# Editing a minibinder against Topoisomerase I damage affected protein 2

The target is Topoisomerase I damage affected protein 2 from Saitoella complicata.

Target sequence: MQRQYHRGANTSDSAGKPHLLTKYKTTNNMTASAPVSIDTLKQSASSACAKALSGVLSYDHTQTSTWSSDIINTLLSDLHGHFGSSYKLVVNSIVLQTSEAGPQQGLNVAHGAFWDNTKDGLWTYDYNEVKGVRVVVTVTWTAV

Starting binder sequence: DDEEKLIYIIVINVVNSAKELLEETGKDIKVSVYVKILFYDGTISYWKIEIEVTKNGVEIKVKKLN

The predicted pose of the binder on its target:
Amino acid sequence: MQRQYHRGANTSDSAGKPHLLTKYKTTNNMTASAPVSIDTLKQSASSACAKALSGVLSYDHTQTSTWSSDIINTLLSDLHGHFGSSYKLVVNSIVLQTSEAGPQQGLNVAHGAFWDNTKDGLWTYDYNEVKGVRVVVTVTWTAV
Amino acid sequence: DDEEKLIYIIVINVVNSAKELLEETGKDIKVSVYVKILFYDGTISYWKIEIEVTKNGVEIKVKKLN
């Protein structure tokens, strides 16, 4: 099943099989409805990740809760004023250990779903500045 | 319950991606996912999801933190 929106071409999602609850697969950013510029999203996400992972040299599983909490709280604090009370915001952070020699291809950890493409949206940021650590942050908004 | 549906969708998508990564790398995959939802009325929902994928199977732990 395609999705009516994204999948224009040969999306070869590695999942191989559609599932009922995964109708939204790995998707493009959907920012047409955003009440904030893409540059603002990038700056906020980049700054939040850089700050939270400052001084981090390698993956440490005991720190993932701290890294994620810092990223999410900073990002929500930065973005709340731009969205206001007219939106529900979802921010999630995925932290993955990566191999220094291993590729990052094929990893697609998009998540989130929305059904009203005129008012709702999502934007995903991938942070790879620290060896062995990959952070994927998604901001999803749904309008009242 | 839309909140739990969202968490479930996230879990499924991450598990599928982690399985693919395991197949590509041959290495066990450990992923931490944290989700914070800010609702219209200012209330917050905060979730932790831990996923580990090995050749022997998948372990998933989901906990609401608040």

Every structure and effect described here is a computed prediction, plausible but untested by experiment.

## The end of the first strand and the loop beyond

True or false: the binder edit p.Phe39Asp strengthens predicted binding to the target.

Result: True, predicted binding improves. At the end of the binder's first strand, Phe39 lies against target Lys88, and Asp39 keeps that contact. A negative carboxylate plausibly suits the positive lysine better than an aromatic ring does. Binder Leu21 also gains contact with target Gln105. This candidate becomes the best design so far.

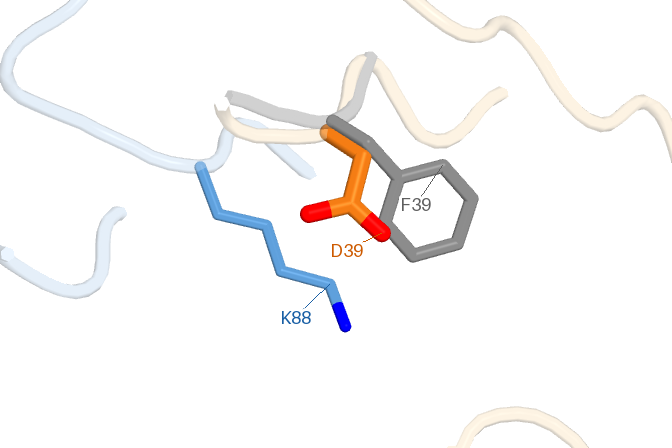
The p.Phe39Asp edit beside target Lys88, with the old side chain in gray, the new one in orange and the target in blue. Each close-up shows one of several predicted models, with close polar atoms joined by dashes; only those that persist from model to model count as bonds in the text.

Does predicted binding rise after p.Asn13Leu + p.Tyr40Arg?

Result: No, it stays about flat. In the binder's helix, Asn13 meets target His111, whereas Leu13 meets Ala110. In the loop, Arg40 keeps the tyrosine's contacts with target Tyr87, Lys88 and Val144 but trades Ala143 for Ser85 and Ser86. The edits may each be neutral or may cancel out, and neither is kept.

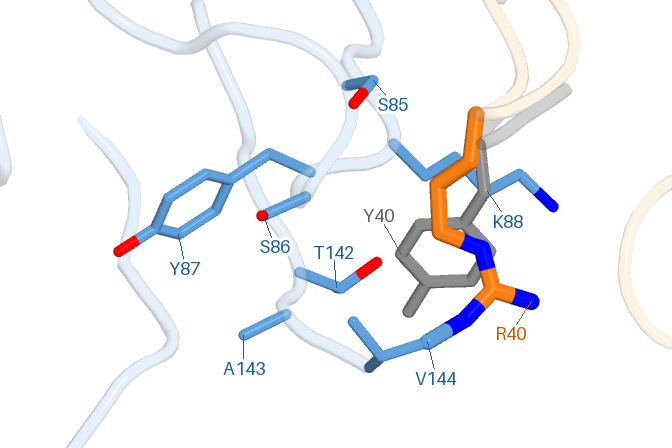
The p.Tyr40Arg edit with target Ser85 to Lys88 and Thr142 to Val144.

## The start of the first strand and the helix

How does p.Lys30Pro + p.Val31Ile alter the modelled interaction?

Result: The interaction is greatly diminished. Early in the binder's first strand, Lys30 rests against target His61, while Pro30 finds no lasting partner. Val31 only grazes target Ile94, Val95 and Leu96, and the larger Ile31 settles against Leu96. Binder Val14 and Leu38 gain contacts with target Val109 and Leu76, respectively. Crowding at position 31 is one possible cause, but the pair does not isolate it. Both edits are dropped.

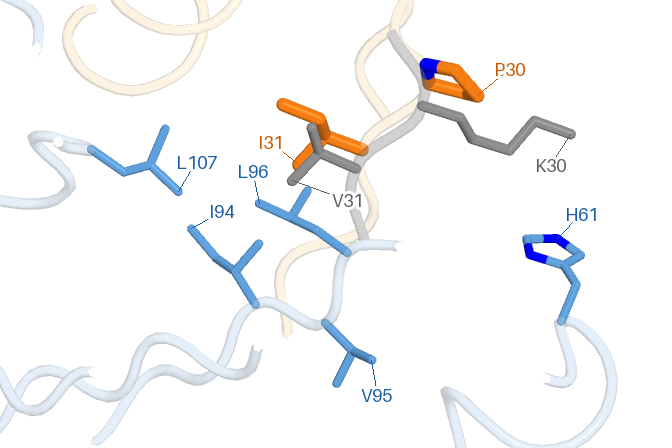
The p.Lys30Pro + p.Val31Ile edits with target His61, Ile94, Val95, Leu96 and Leu107.

Is p.Ile10Lys + p.Leu21Glu harmful or helpful to predicted binding?

Result: Very harmful, apparently. Beforehand, helix residue Ile10 brushes target Ala110 and His111, and Leu21 leans on target Gln105 and Leu107. The edited binder cannot be placed reliably, so its contacts are unknown. Charged side chains are costly to shield from water, which may make them poor substitutes here. The candidate is discarded.

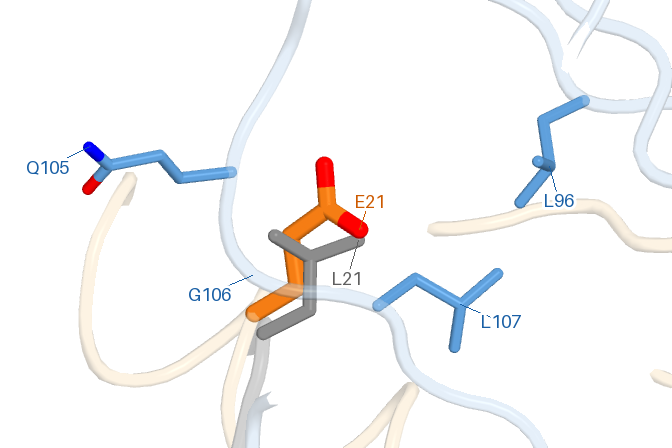
The p.Leu21Glu edit with target Leu96, Gln105, Gly106 and Leu107.

## Along the paired strands

Does p.Leu38Lys + p.Asp39Ser make the modelled association less stable?

Result: Yes, much less stable. Binder Leu38 nestles against target His80 and Leu89. Lys38 keeps the backbone hydrogen bond to Leu89 and adds a hydrogen bond to His80, but loses the packing against Leu89. Ser39 hardly reaches target Lys88, the aspartate's partner. Lost nonpolar contact and a more positive charge near Lys88 could both contribute. Neither edit stays.

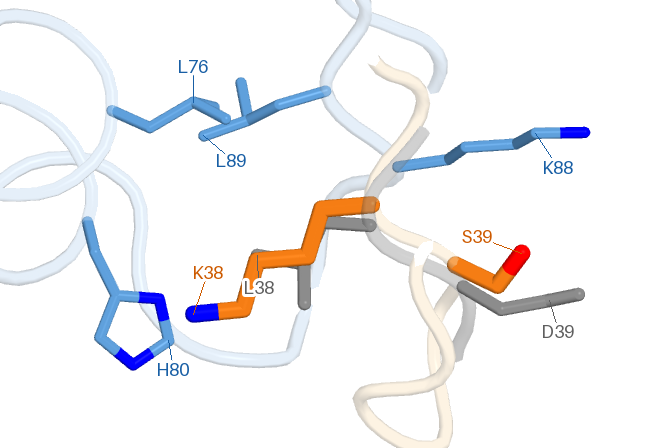
The p.Leu38Lys + p.Asp39Ser edits with target Leu76, His80, Lys88 and Leu89.

True or false: p.Lys36Leu is predicted to strengthen binding.

Result: False; predicted binding is essentially unchanged. At this strand position, both side chains touch target Ile72 and Leu76, and the backbone still pairs with Val91. The lysine's hydrogen bond to target Asn73 disappears, as do contacts from binder Leu38 to target His80 and binder Asp39 to target Lys88. The lysine's hydrocarbon stem may be what matters most, since leucine can stand in for it. Lys36 remains.

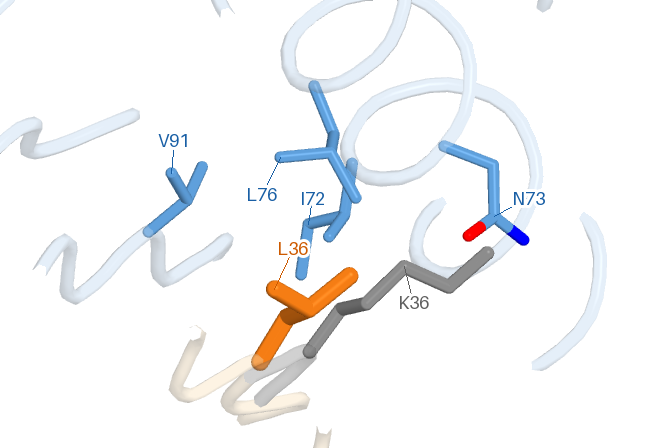
The p.Lys36Leu edit with target Ile72, Asn73, Leu76 and Val91.

Is binding expected to rise after p.Ile37His?

Result: No, it is expected to fall sharply. Binder Ile37 sits against target Lys88 and Val90, and with histidine there, no trustworthy arrangement of the complex emerges. This lone edit suggests that the site prefers a branched, nonpolar, strand-favoring residue to a polar ring. Ile37 is retained.

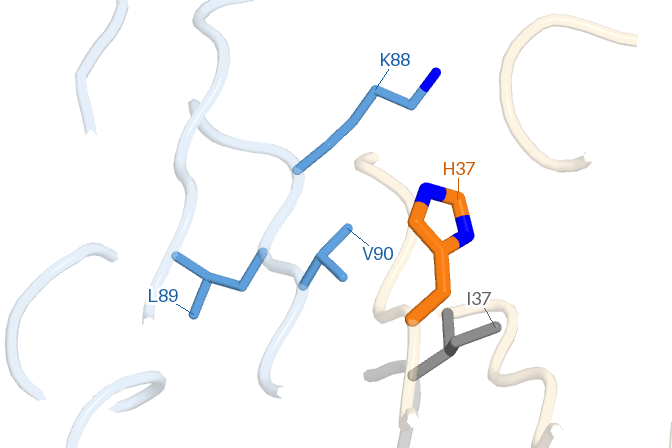
The p.Ile37His edit with target Lys88, Leu89 and Val90.

What does p.Tyr34Val do to the predicted interaction?

Result: It leaves the interaction about the same. Midway along the binder's strand, Tyr34 touches Ser65 and Ser68 on a target helix. Val34 touches Ser68 and Ile72 and preserves the backbone bond to target Ser93. Elsewhere, binder Glu20 picks up target Lys23. The aromatic ring seems dispensable, but the edit is not carried forward.

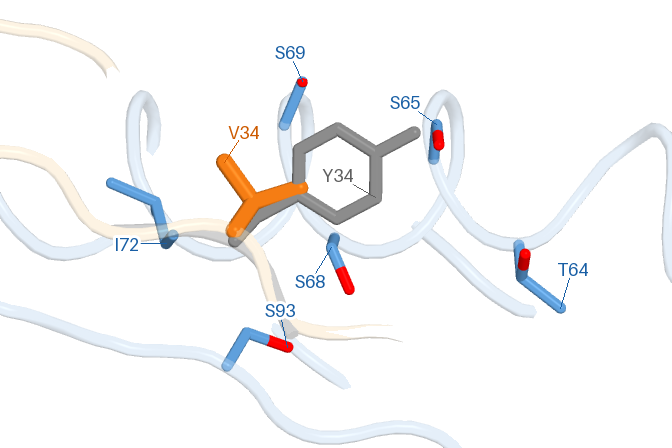
The p.Tyr34Val edit with target Ser65, Ser68, Ile72 and Ser93.

## The second strand

Does p.Glu50Ala help or harm computed binding?

Result: It harms it, apparently. Glu50, on the binder's second strand, only skims target His61, and Ala50 has no consistent target contact. Binder Lys30 also loses His61, although binder Val14, Val31 and Leu38 gain target Val109, Ile94 and Leu76, respectively. The glutamate may help position nearby side chains, but the contacts do not clearly explain the decline. Glu50 stays.

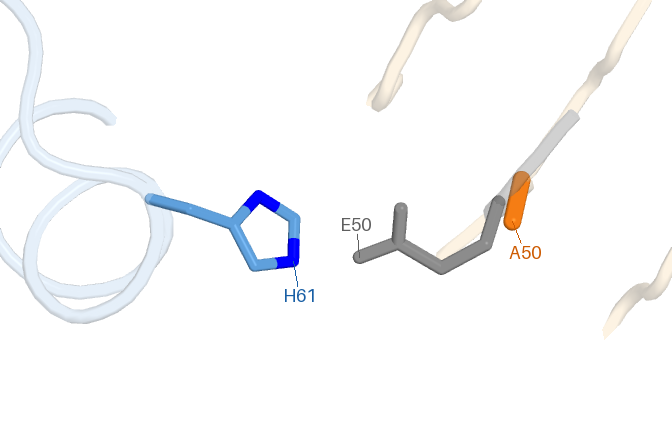
The p.Glu50Ala edit with target His61.

## The helix face and the strand beside it

Does p.Val14Ile + p.Glu20Trp destabilize the predicted complex?

Result: Yes, it becomes far less stable. In the binder's helix, Val14 lightly touches target Ile94, while Ile14 presses against Ile94 and Val109. Glu20 has no regular partner, and Trp20 merely grazes target Lys17. Binder Val31 also gains target Ile94. These added contacts do not account for the loss, though extra bulk or the missing negative charge might. Both edits are set aside.

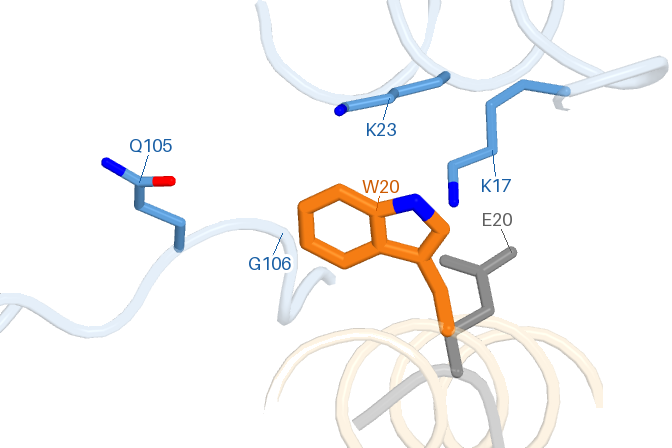
The p.Glu20Trp edit with target Lys17, Lys23, Gln105 and Gly106.

True or false: p.Ile10Val + p.Ala18Asp strengthens modelled binding.

Result: False; modelled binding gets much weaker. In the unedited helix, Ile10 makes glancing contact with target Ala110 and His111, and Ala18 has no persistent contact. The candidate's position on the target is too uncertain to interpret. Valine trims nonpolar surface, and aspartate is a poor helix former that could disturb the binder's own fold. Either may be responsible, and neither is kept.

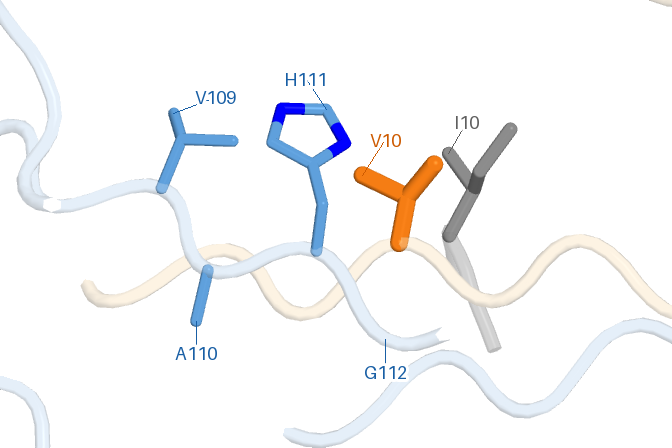
The p.Ile10Val edit with target Val109, Ala110, His111 and Gly112.

Does computed binding rise after p.Asn13Thr + p.Tyr34Met?

Result: Yes, it rises. Where binder Asn13 touches target His111, Thr13 fits against Val109 and Ala110 and hydrogen-bonds to the Ala110 backbone. On the strand, Met34 preserves the tyrosine's contacts with target Ser65, Ser68 and Ser93. Threonine's methyl and hydroxyl groups seem well matched to a nonpolar patch with accessible backbone, though the gain cannot be assigned to either edit alone. Both join Asp39 in the best design so far.

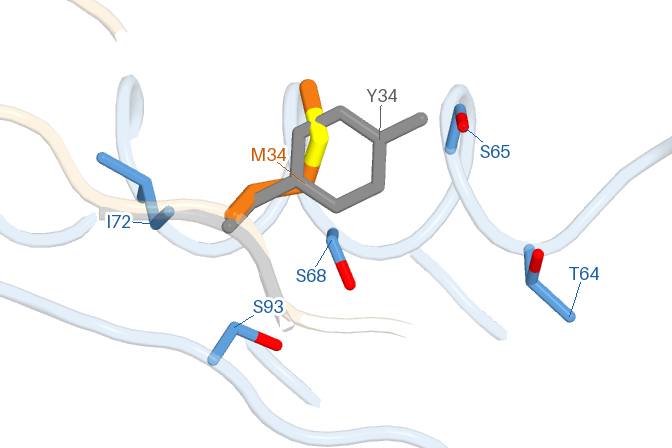
The p.Tyr34Met edit with target Thr64, Ser65, Ser68, Ile72 and Ser93.

How does p.Ile10Val + p.Leu38His change the predicted interaction?

Result: It is severely weakened. Binder Ile10 now rests on target His111, whereas Val10 only brushes Asn92. His38 keeps the leucine's contact with target His80 and backbone bond to Leu89, and adds a hydrogen bond to His80. Binder Asp39 gains a salt bridge to target Lys88, and binder Tyr46 a hydrogen bond to target Asn73. These polar gains may fail to repay the loss of nonpolar surface. The pair is rejected.

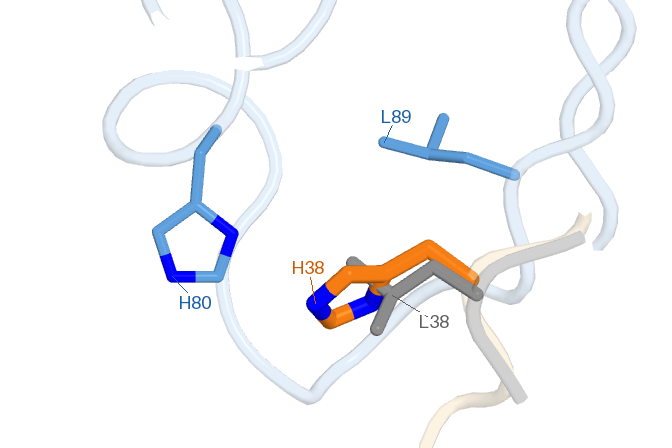
The p.Leu38His edit with target His80 and Leu89.

## Around the target's loops and the start of the binder's strand

Is p.Ser17Lys + p.Leu21His predicted to be harmful or helpful?

Result: Very harmful, it seems. Ser17 in the binder's helix contacts target Leu107 and Asn108 and hydrogen-bonds to the Asn108 backbone; Lys17 retains only Leu107. His21 replaces the leucine's faint contacts with target Leu96 and Gln105 with a hydrogen bond to Gln104. Losing the serine's short link to the target loop is a plausible cost, though His21 may share the blame. Neither edit is adopted.

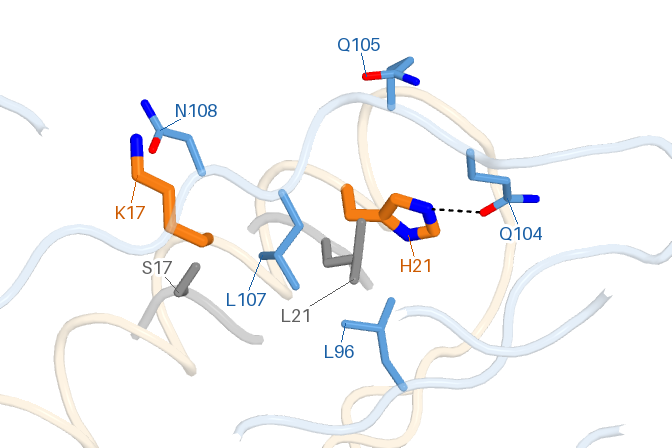
The p.Ser17Lys + p.Leu21His edits with target Leu96, Gln104, Gln105, Leu107 and Asn108.

Does p.Lys30Pro + p.Ser32Asn make the computed association less stable?

Result: No, it becomes more stable. Binder Lys30 and Pro30 both make only light contact around target His61, Val95 and Leu96. Ser32 hydrogen-bonds to target Thr64, while the longer Asn32 lies against Thr64 and Ser65 and bonds to Ser68, keeping the backbone pairing with Val95. Binder Val14 gains target Ile94, and Met34 gains target Ser69 and Ile72, while binder Lys48 loses its bond to target Ser65.

An amide plausibly suits this hydroxyl-rich patch. Proline is evidently tolerated here, which casts suspicion on Ile31 in the earlier pairing, although the surrounding design differs. Both edits are carried forward.

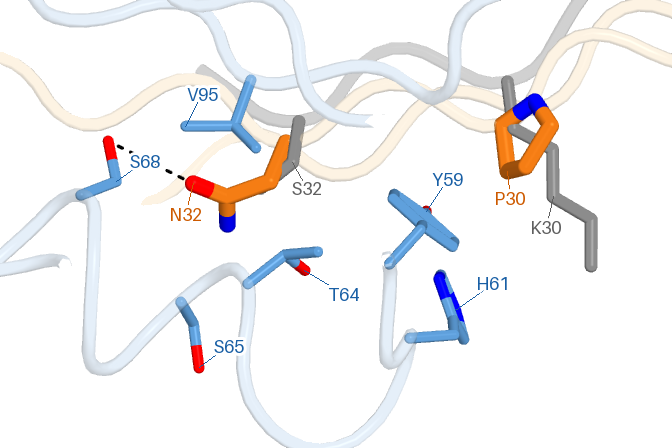
The p.Lys30Pro + p.Ser32Asn edits with target Tyr59, His61, Thr64, Ser65, Ser68 and Val95.

True or false: p.Leu21Ile + p.Val31His improves predicted binding.

Result: False; predicted binding is far weaker. Binder Leu21 sits at the fringe of target Leu96 and Leu107, and Val31 just reaches target Ile94 and Val95. The candidate yields no dependable bound structure to compare. Poor tolerance of bulk at position 31 would fit both the histidine and the earlier isoleucine, but neither is tested alone. The edits are dropped.

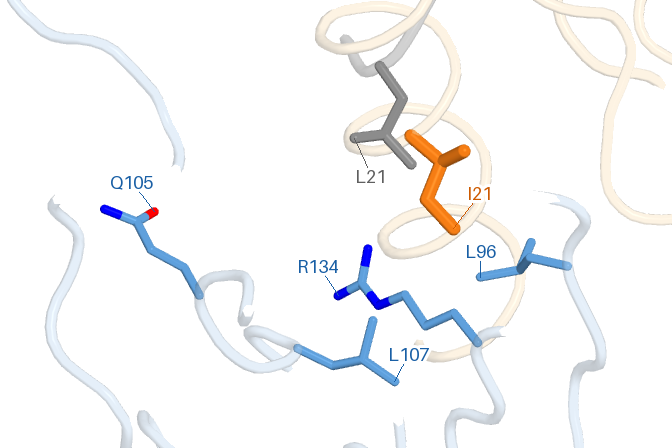
The p.Leu21Ile edit with target Leu96, Gln105, Leu107 and Arg134.

## The whole interface

The best design overall carries p.Asn13Thr + p.Lys30Pro + p.Ser32Asn + p.Tyr34Met + p.Phe39Asp. It is predicted to bind far better than the starting design, and its interface is modelled with confidence.

Final binder sequence: DDEEKLIYIIVITVVNSAKELLEETGKDIPVNVMVKILDYDGTISYWKIEIEVTKNGVEIKVKKLN

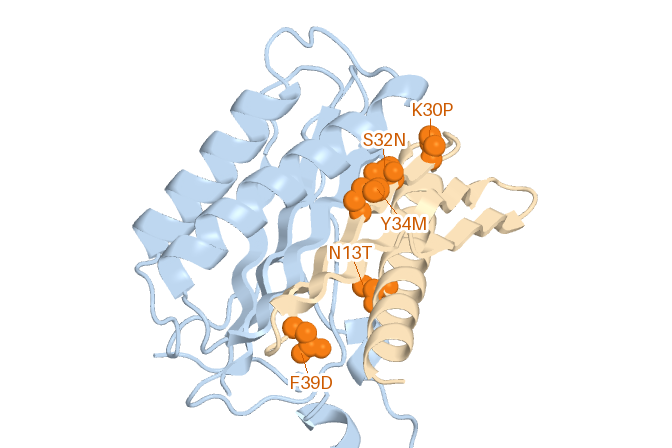
The final complex, with the target in pale blue, the binder in pale orange and side chains that differ from the start as orange spheres.

The predictions favor a binder that extends the target's sheet, with binder positions 32, 34, 36 and 38 pairing through their backbones with target Val95, Ser93, Val91 and Leu89. Their side chains face a target helix and follow its chemistry. Polar Asn32 meets threonine and serines, position 34 accepts methionine, tyrosine or valine, and a hydrocarbon stretch at 36 and leucine at 38 cover the area around target Ile72 and Leu76. Nearby, the favored binder has nonpolar Ile37 against target Val90, acidic Asp39 beside target Lys88, and Tyr40 against target Tyr87 and Val144.

On the binder's helix, the predictions favor Leu6, Ile10 and Val14 against target Val90, His111 and Ile94, with small hydroxyl-bearing residues at 13 and 17 along target Leu107 to Ala110.

They argue most directly against histidine at binder position 37 and alanine at 50. Paired edits also warn, less specifically, against charge at 10, 17, 18 or 21, a smaller residue at 10, extra bulk at 14, 20 or 31, and polar replacements for Leu38, even when these add a hydrogen bond.